# Fitting an antibody Fv to a bacterial helix-turn-helix domain

The starting design is an antibody Fv whose loops sit across a helix, a loop and an adjoining strand of a bacterial helix-turn-helix domain protein.

Target: MKAARLETSPRLQRVLDYLSDGREHSTLDIVVGASVCAVNSCIAELRANGYHITCRREGDVWLYRLVARAEAA

Starting Fv: VH: EVQLVESGGGLVKPGGSLRLSCAASGFTFSRAGMHWVRQAPGKGLEWVSSINYIGGRTYYADSVKGRFTISRDNSGNSLFLQMNSLRVEDTAVYYCARDAEADDEDLSGVGLLNWGQGTLVTVSS VL: QSVLTQTPSASGTPGQRVTISCSGSRSFIGSNSIYWFQQFPGAAPQLLIYRNTNRLSGVPARFSGSKSDTSASLAISGLRSEDEAHYYCAAYDRFRKSDVFGGGTKVTVL

Co-folded model of the target and the binder:
Amino acid sequence: MKAARLETSPRLQRVLDYLSDGREHSTLDIVVGASVCAVNSCIAELRANGYHITCRREGDVWLYRLVARAEAA
Amino acid sequence: EVQLVESGGGLVKPGGSLRLSCAASGFTFSRAGMHWVRQAPGKGLEWVSSINYIGGRTYYADSVKGRFTISRDNSGNSLFLQMNSLRVEDTAVYYCARDAEADDEDLSGVGLLNWGQGTLVTVSS
Amino acid sequence: QSVLTQTPSASGTPGQRVTISCSGSRSFIGSNSIYWFQQFPGAAPQLLIYRNTNRLSGVPARFSGSKSDTSASLAISGLRSEDEAHYYCAAYDRFRKSDVFGGGTKVTVL
């Protein structure tokens, strides 16, 4: 998968900003809160840019949470 | 043993300023989000402000935006709340509270996990 | 505006089951995890329940949480005199980036 560079991608910047509260967010929350369509692609690209984003399931819903930048591990 | 100890409360006139401090121990402070929550006498809990550990993002209740500033000193394990332009309605016990550490095996993502005992701020003419 | 509404009081005799409700909009409660706090007079709040139903370590099993699309409940089975306290529900408003508390419920043991 080819990841867009963060500094040239407004959609990745919006998703990163939205997740920067460090709280859990569903796919739908990210669609609404960051004004993006392809959430799975945005998450994959942010991970490729070195961000640690966890995902867990609660019922029928997947919840994402920004934990750290990779170098902060 | 997690401990959170608030200080800096007191009596101040409307329009005045106070700076609250919270000394933290017993957890990795730099890996946990931190919060201020207040409780007016005889009233319920009201969230005031938060600061995360990723990038230092800060968040404020509408009632305090522009007047209060949250900050943290990770090397000194301390959380602060600078309160300016104080109003009578800011009278409350102010609590600091922490999130679970980001890498906590069981509690990662859990907020408001531990609270201090609070410090009283009274704004009165 | 995200609001959590609690009944102001509840009471029971020792050994009874008491249920505290916390209500709000489907778009807020249905989408968010609910937390429950216990506060004794003169003391700080303490977390009891996180993620709707999970008891924090050390919380007695007689405390249980549940949630539907528009409400959450905290039940205390086998009520004891030491359970007399204020109880608050809370949830995170993901769009305002703020924690929201209910108004609190005073539980009285008769």
């Amino acid at each position: 998968m080819k990841a867009a560079r963060l500094e040239t991608s407004p959609r990745l910047q919006r998703v990163l900003d939205y997740l920067s509260d460090g709280r859990e967010h569903s796919t739908l929350d990210i669609v609404v809160g960051a004004s993006v369509c392809a959430v799975n692609s945005c998450i994959a690209e942010l991970r490729a840019n070195g961000y640690h984003i966890t995902c867990r399931r609660e019922g029928d819903v997947w919840l994402y949470r920004l934990v750290a930048r990779a170098e902060a591990a | 043993e997690v401990q959170l100890v608030e200080s800096g409360g007191g009596l101040v006139k409307p329009g005045g300023s106070l700076r609250l401090s919270c000394a933290a121990s017993g957890f990795t402070f730099s890996r946990a989000g931190m919060h201020w929550v207040r409780q007016a006498p005889g009233k319920g809990l009201e969230w005031v402000s938060s600061i995360n550990y990723i990038g230092g993002r800060t968040y404020y209740a509408d009632s305090v935006k522009g007047r209060f500033t949250i900050s943290r000193d990770n090397s000194g394990n301390s959380l602060f709340l600078q309160m300016n332009s104080l109003r009578v309605e800011d009278t409350a016990v102010y609590y600091c509270a922490r999130d679970a550490e980001a890498d906590d095996e069981d509690l990662s993502g859990v907020g408001l996990l531990n609270w201090g005992q609070g410090t009283l701020v009274t704004v009165s003419s | 505006q995200s609001v959590l509404t609690q009944t102001p009081s509840a009471s029971g005799t020792p050994g009874q089951r008491v249920t505290i409700s916390c209500s709000g909009s489907r778009s807020f409660i249905g989408s968010n995890s609910i937390y429950w706090f216990q506060q004794f007079p003169g003391a700080a709040p303490q977390l009891l329940i996180y993620r709707n139903t999970n008891r924090l370590s050390g919380v007695p099993a007689r405390f249980s949480g549940s949630k539907s699309d528009t409400s959450a409940s905290l039940a205390i089975s086998g009520l004891r005199s030491e359970d007399e306290a204020h109880y608050y529900c809370a949830a995170y408003d993901r769009f305002r980036k703020s924690d929201v508390f209910g108004g609190g419920t005073k539980v009285t043991v008769l």

Numbering runs sequentially along each chain; antibody residues are marked heavy or light, and unmarked residues are the target's. CDR-L3 surrounds Tyr18, Asp21 and Arg23 and reaches Asp29 and Val32. CDR-H2 lies against Asp17, Ser20 and Val67, while CDR-H3 meets Arg65.

All structures and outcomes here are computed, and none has been confirmed by experiment. Each design is compared with the template, the best design so far.

## Design 1

Heavy p.Ser108Asp replaces a hydrogen-bond partner of Arg65, and light p.Tyr92Val removes a ring that hydrogen-bonds to Asp21 and rests against Asp21 and Arg23. The design is predicted to bind worse. Heavy Asp108 forms a salt bridge with Arg65, but light Val92 reaches only Arg23, and heavy Ala102 loses its backbone bond to Arg65. The new ion pair apparently cannot repay these losses.

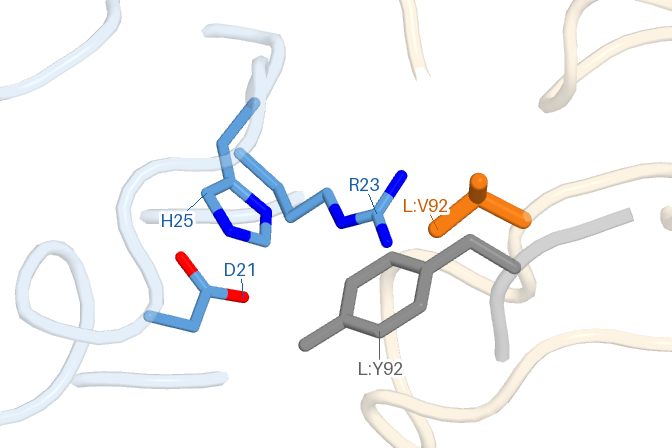
Light p.Tyr92Val beside Asp21, Arg23 and His25, with the old side chain gray, the new one orange and target residues blue. The close-ups each come from a single predicted structure, whose polar contacts are dashed; the description keeps to bonds found in a majority of the models.

## Design 2

Heavy p.Gly55Leu adds a side chain where there is no steady contact, and heavy p.Ser108Tyr enlarges the partner of Arg65. The modelled interface improves, making this the template. Heavy Leu55 meets Leu16, while heavy Tyr108 lies against Glu24, Thr54, Arg56 and Arg65 and hydrogen-bonds to Thr54. Either mutation could help by burying more surface.

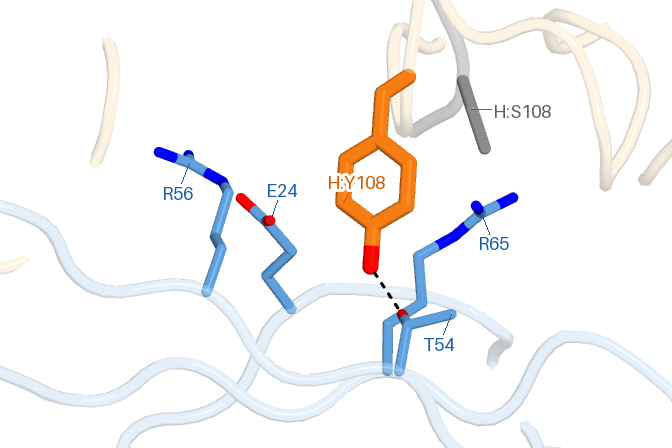
Heavy p.Ser108Tyr among Glu24, Thr54, Arg56 and Arg65.

## Design 3

Heavy p.Leu55Phe alters the Leu16 contact, and light p.Tyr92His the contact with Asp21 and Arg23. Light p.Phe95Ile replaces a ring touching Tyr18, Asp29, Val32 and Gly33. This combination underperforms badly in silico. Heavy Phe55 additionally reaches Tyr51, and light His92 hydrogen-bonds to Asp21 and Arg23, but light Ile95 only grazes Tyr18. The uncovered helical patch is the likeliest cost.

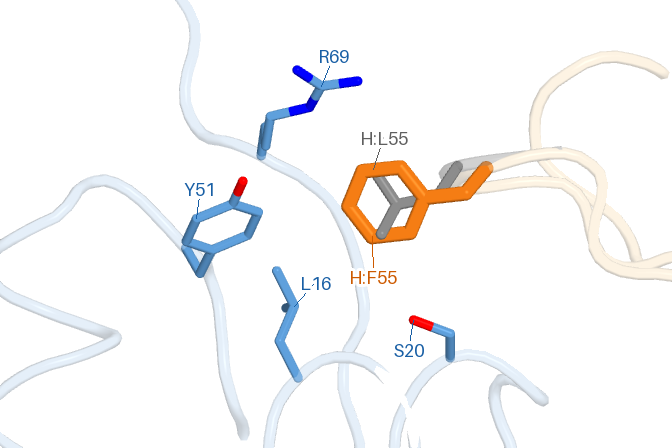
Heavy p.Leu55Phe near Leu16, Ser20, Tyr51 and Arg69.

## Design 4

Heavy p.Ala102Trp enlarges a residue whose backbone bonds to Arg65. Light p.Lys97Asn shortens one that lies against Tyr18, bonds to its backbone and pairs with Asp21. Together they are predicted to impair binding. Heavy Trp102 covers Val67 and Ala68 but gives up the backbone bond, and light Asn97 retains only a hydrogen bond to Asp21. Added bulk seems a poor substitute for well-placed polar contacts.

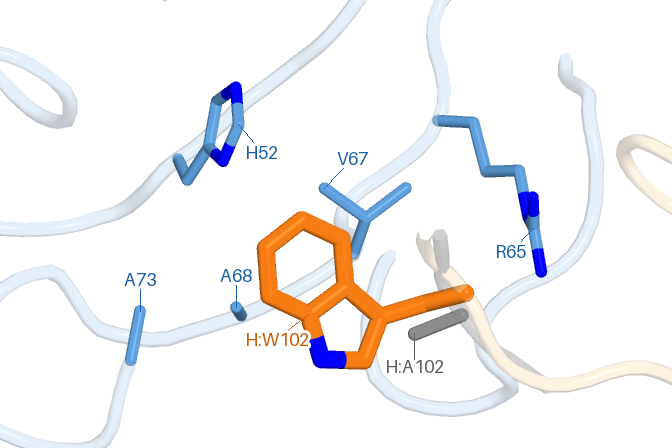
Heavy p.Ala102Trp near Arg65, Val67 and Ala68.

## Design 5

Heavy p.Arg31Tyr changes a residue brushing Val67 and Ala68, heavy p.Leu55Ser trims the partner of Leu16, and light p.Tyr92Val removes the ring at Asp21 and Arg23. The result is far inferior by the score. No reliable pose emerges, so weakened packing at two sites is only a possible explanation.

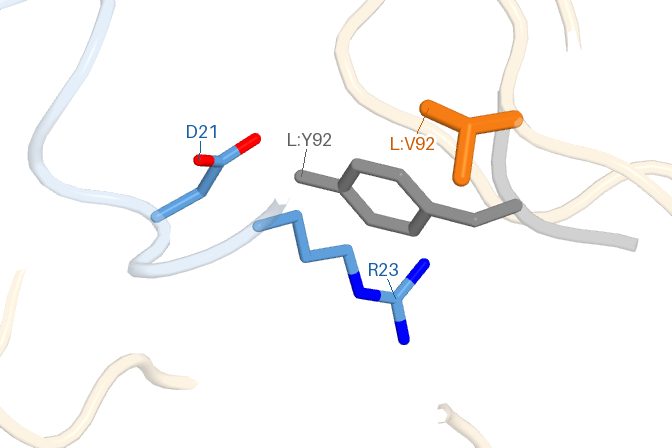
Light p.Tyr92Val with Asp21 and Arg23.

## Design 6

Light p.Tyr92Arg puts a positive charge at the Asp21 and Arg23 contact. Light p.Arg94Thr replaces a residue that pairs with Asp29, touches His25 and hydrogen-bonds to Tyr18. The modelled interface deteriorates. Light Arg92 sits close to Arg23, and light Thr94 keeps only His25. Repulsion and a lost salt bridge probably outweigh new backbone bonds from CDR-L3 to Arg23.

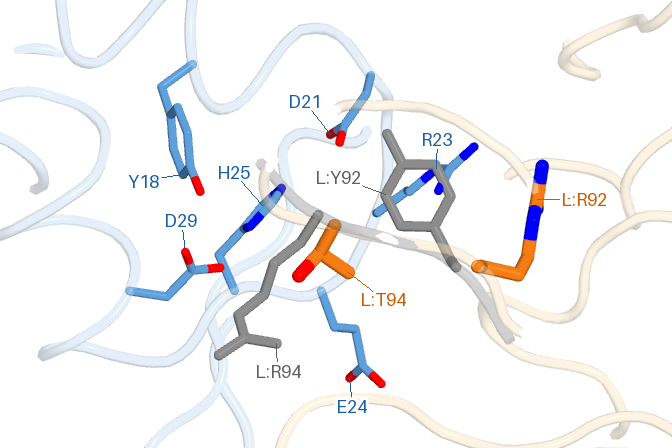
Light p.Arg94Thr and p.Tyr92Arg near Asp21, Arg23, His25 and Asp29.

## Design 7

Three aromatic residues change: heavy p.Tyr53Ile at Val67, light p.Tyr92Glu at Asp21 and Arg23, and light p.Phe95Leu at the patch around Tyr18 and Val32. Predicted binding is much worse. The complex cannot be placed with confidence, though shedding so much flat packing surface is a plausible cause.

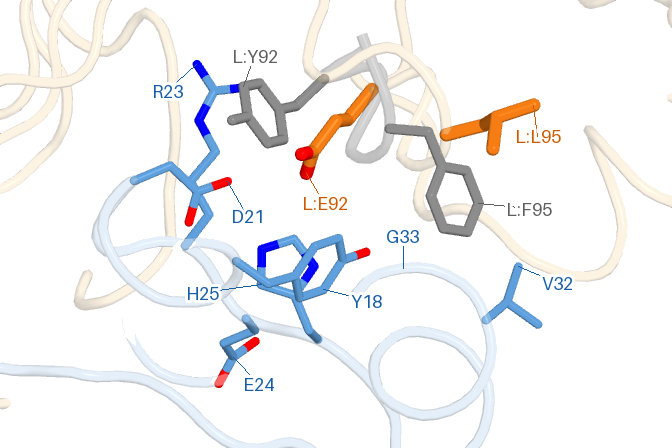
Light p.Tyr92Glu and p.Phe95Leu near Tyr18, Asp21, Arg23 and Val32.

## Design 8

Heavy p.Tyr108Asp removes the ring lying on Glu24, Thr54, Arg56 and Arg65. Light p.Tyr92Trp enlarges the ring at Asp21 and Arg23, and light p.Phe95Thr shrinks the one at Tyr18 and Val32. In silico, the design underperforms by a wide margin. Light Thr95 loses steady contact, and light Trp92 packs without bonding to Asp21. Heavy Asp108 pairs with Arg65, and heavy Ala102 again loses its bond there, suggesting competition for that arginine.

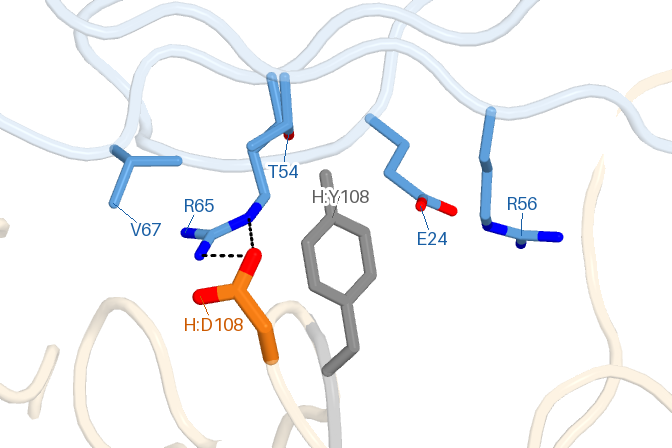
Heavy p.Tyr108Asp among Glu24, Thr54, Arg56 and Arg65.

## Design 9

Heavy p.Ala102Pro changes the residue backbone-bonded to Arg65, heavy p.Tyr108Gly strips away the ring beside that arginine, and light p.Asp99Glu lengthens a salt-bridge partner of Arg23. This design is superior by the score and becomes the template. Heavy Pro102 keeps the bond and adds packing on Val67, light Glu99 keeps the salt bridge, and heavy Gly108 makes only glancing contact. Heavy Asn52 and Leu55 gain contacts with Ser20. Proline may steady the loop, and the tyrosine is dispensable in this setting.

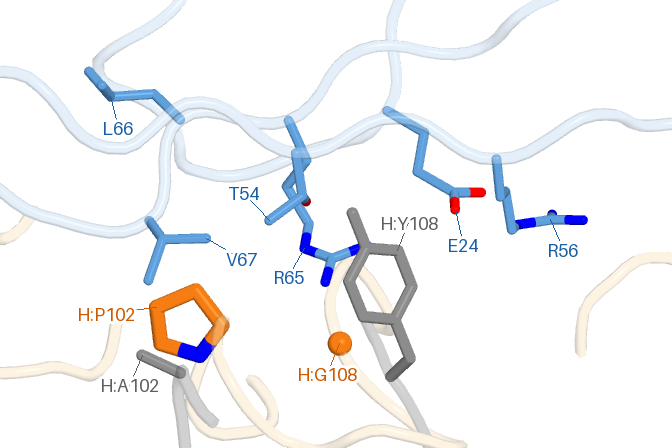
Heavy p.Tyr108Gly and p.Ala102Pro near Glu24, Arg56, Arg65 and Val67.

## Design 10

Heavy p.Gly33Ala and light p.Ser98Thr affect residues without steady contacts, while heavy p.Asp103Gly affects one skimming Val67. The design is predicted to bind worse. None of the new residues engages the target, yet heavy Pro102 loses its bond to Arg65. A loop shift is possible, but the contacts do not identify the mutation responsible.

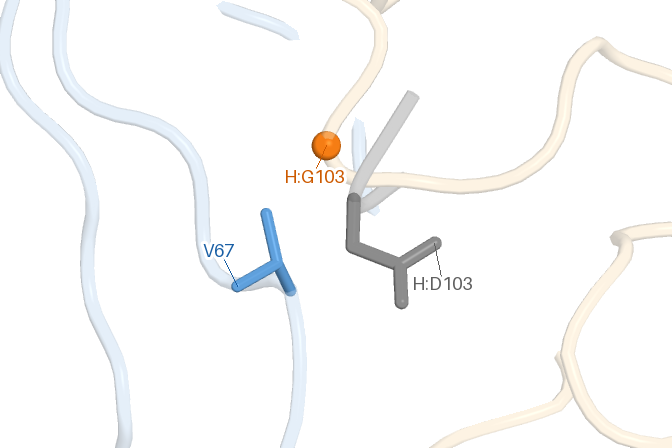
Heavy p.Asp103Gly near Val67.

## Design 11

Heavy p.Tyr53Phe removes a hydroxyl from a residue bonded to the Val67 backbone. Heavy p.Asp103Gly again changes the residue skimming Val67, and heavy p.Glu105Pro one without steady contact. The set is predicted to improve binding and is carried forward. The new residues contribute little directly, but heavy Pro102 now also packs against Gly22 and Arg65. A reshaped CDR-H3 may be seating better.

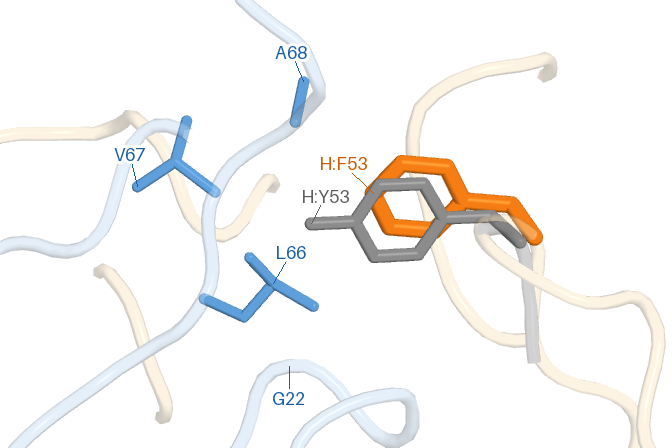
Heavy p.Tyr53Phe near Gly22, Leu66, Val67 and Ala68.

## Design 12

Heavy p.Glu101Asp and light p.Arg96Ser change residues that have no steady partner on the target. Predicted binding is essentially unchanged, and the template stays. Neither replacement makes contact, which probably explains the indifference.

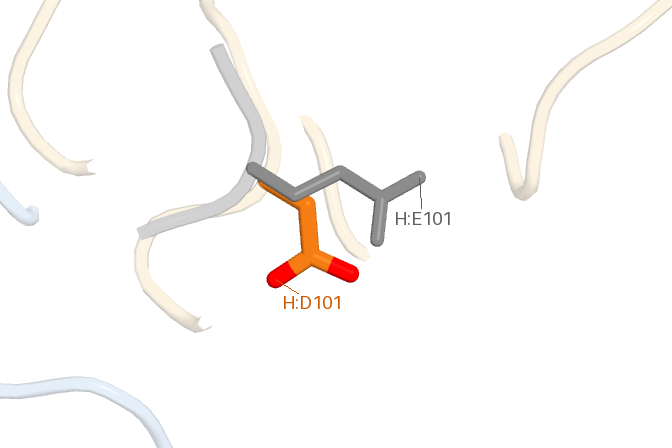
Heavy p.Glu101Asp, with no target residue close enough to draw.

## Design 13

Heavy p.Gly33Ala and light p.Ser31Thr each add a methyl group at a position lacking steady contact. The design performs about equally in silico, so the template is retained. Both residues remain clear of the target, where small additions appear tolerated.

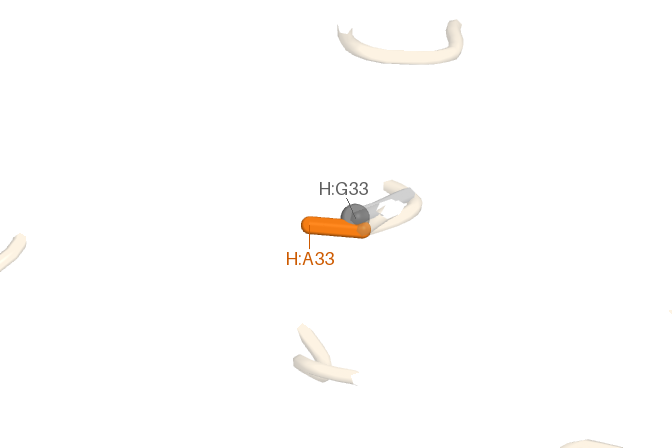
Heavy p.Gly33Ala, with no target residue within drawing range.

## Design 14

Heavy p.Asn52Thr replaces a residue hydrogen-bonded to the backbone and side chain of Ser20. Light p.Arg51Glu reverses a charge paired with Glu24 but close to Arg56 and Arg65, and light p.Lys97Trp replaces the partner of Tyr18 and Asp21. The modelled interface deteriorates sharply. With no dependable pose, the cause is uncertain, although three polar anchors are disturbed at once.

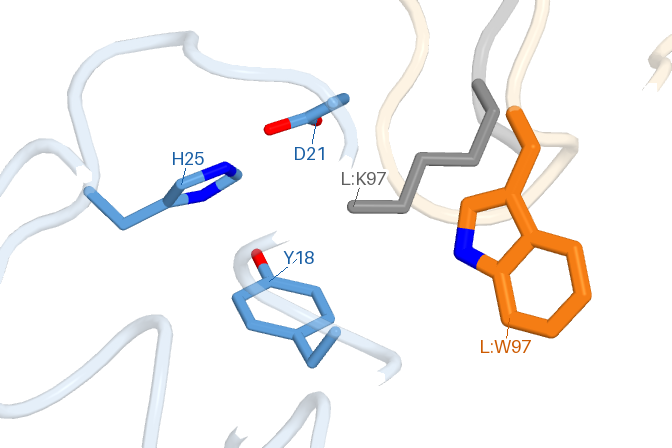
Light p.Lys97Trp laid onto the template's pose, near Tyr18, Asp21 and His25.

## Design 15

Heavy p.Arg57Pro removes the partner of Asp17, heavy p.Gly108Asn changes a residue backbone-bonded to Arg65, and light p.Phe95Met replaces the ring spanning Tyr18, Asp29, Val32 and Gly33. The design is predicted to bind far worse. Heavy Asn108 hydrogen-bonds to Arg65, but heavy Pro57 merely touches Ser20 and light Met95 keeps only Val32. The lost salt bridge and aromatic cover probably both matter.

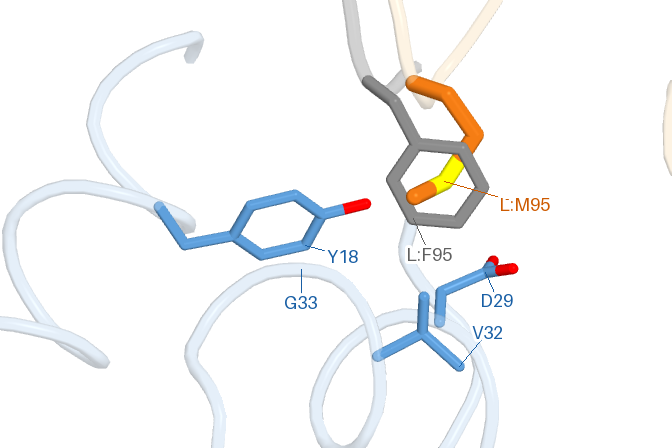
Light p.Phe95Met beside Tyr18, Asp29, Val32 and Gly33.

## What the target wants

Design 11 is the best overall, with a confidently modelled interface and much better predicted binding than the start. It carries heavy p.Tyr53Phe, p.Gly55Leu, p.Ala102Pro, p.Asp103Gly, p.Glu105Pro and p.Ser108Gly, plus light p.Asp99Glu.

Final Fv: VH: EVQLVESGGGLVKPGGSLRLSCAASGFTFSRAGMHWVRQAPGKGLEWVSSINFILGRTYYADSVKGRFTISRDNSGNSLFLQMNSLRVEDTAVYYCARDAEPGDPDLGGVGLLNWGQGTLVTVSS VL: QSVLTQTPSASGTPGQRVTISCSGSRSFIGSNSIYWFQQFPGAAPQLLIYRNTNRLSGVPARFSGSKSDTSASLAISGLRSEDEAHYYCAAYDRFRKSEVFGGGTKVTVL

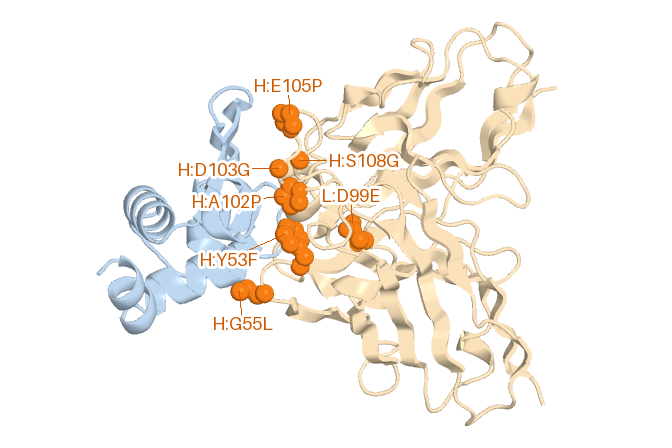
The final complex, with the target pale blue, the antibody pale orange and side chains that differ from the start as orange spheres.

The predictions favor aromatic rings in CDR-L3: light Phe95 over Tyr18 and Val32, and light Tyr92 against Asp21 and Arg23. Every design replacing either fares worse, though always alongside other mutations.

They also favor complementary charges. Heavy Arg57 meets Asp17, and light Arg51, Arg94 and Lys97 meet Glu24, Asp29 and Asp21 respectively. Heavy Asp99 and light Glu99 answer Arg23.

Elsewhere, the preferred heavy chain offers hydrogen bonds from Asn52 to Ser20, aliphatic packing from Ile54 and Leu55 against Leu66 and Leu16, and a compact CDR-H3 in which Pro102 and Gly108 bond to Arg65 through the backbone. The predictions argue against losing the light-chain rings, breaking established salt bridges, placing positive charge beside Arg23, or trading the backbone bond at heavy position 102 for bulk or a new ion pair.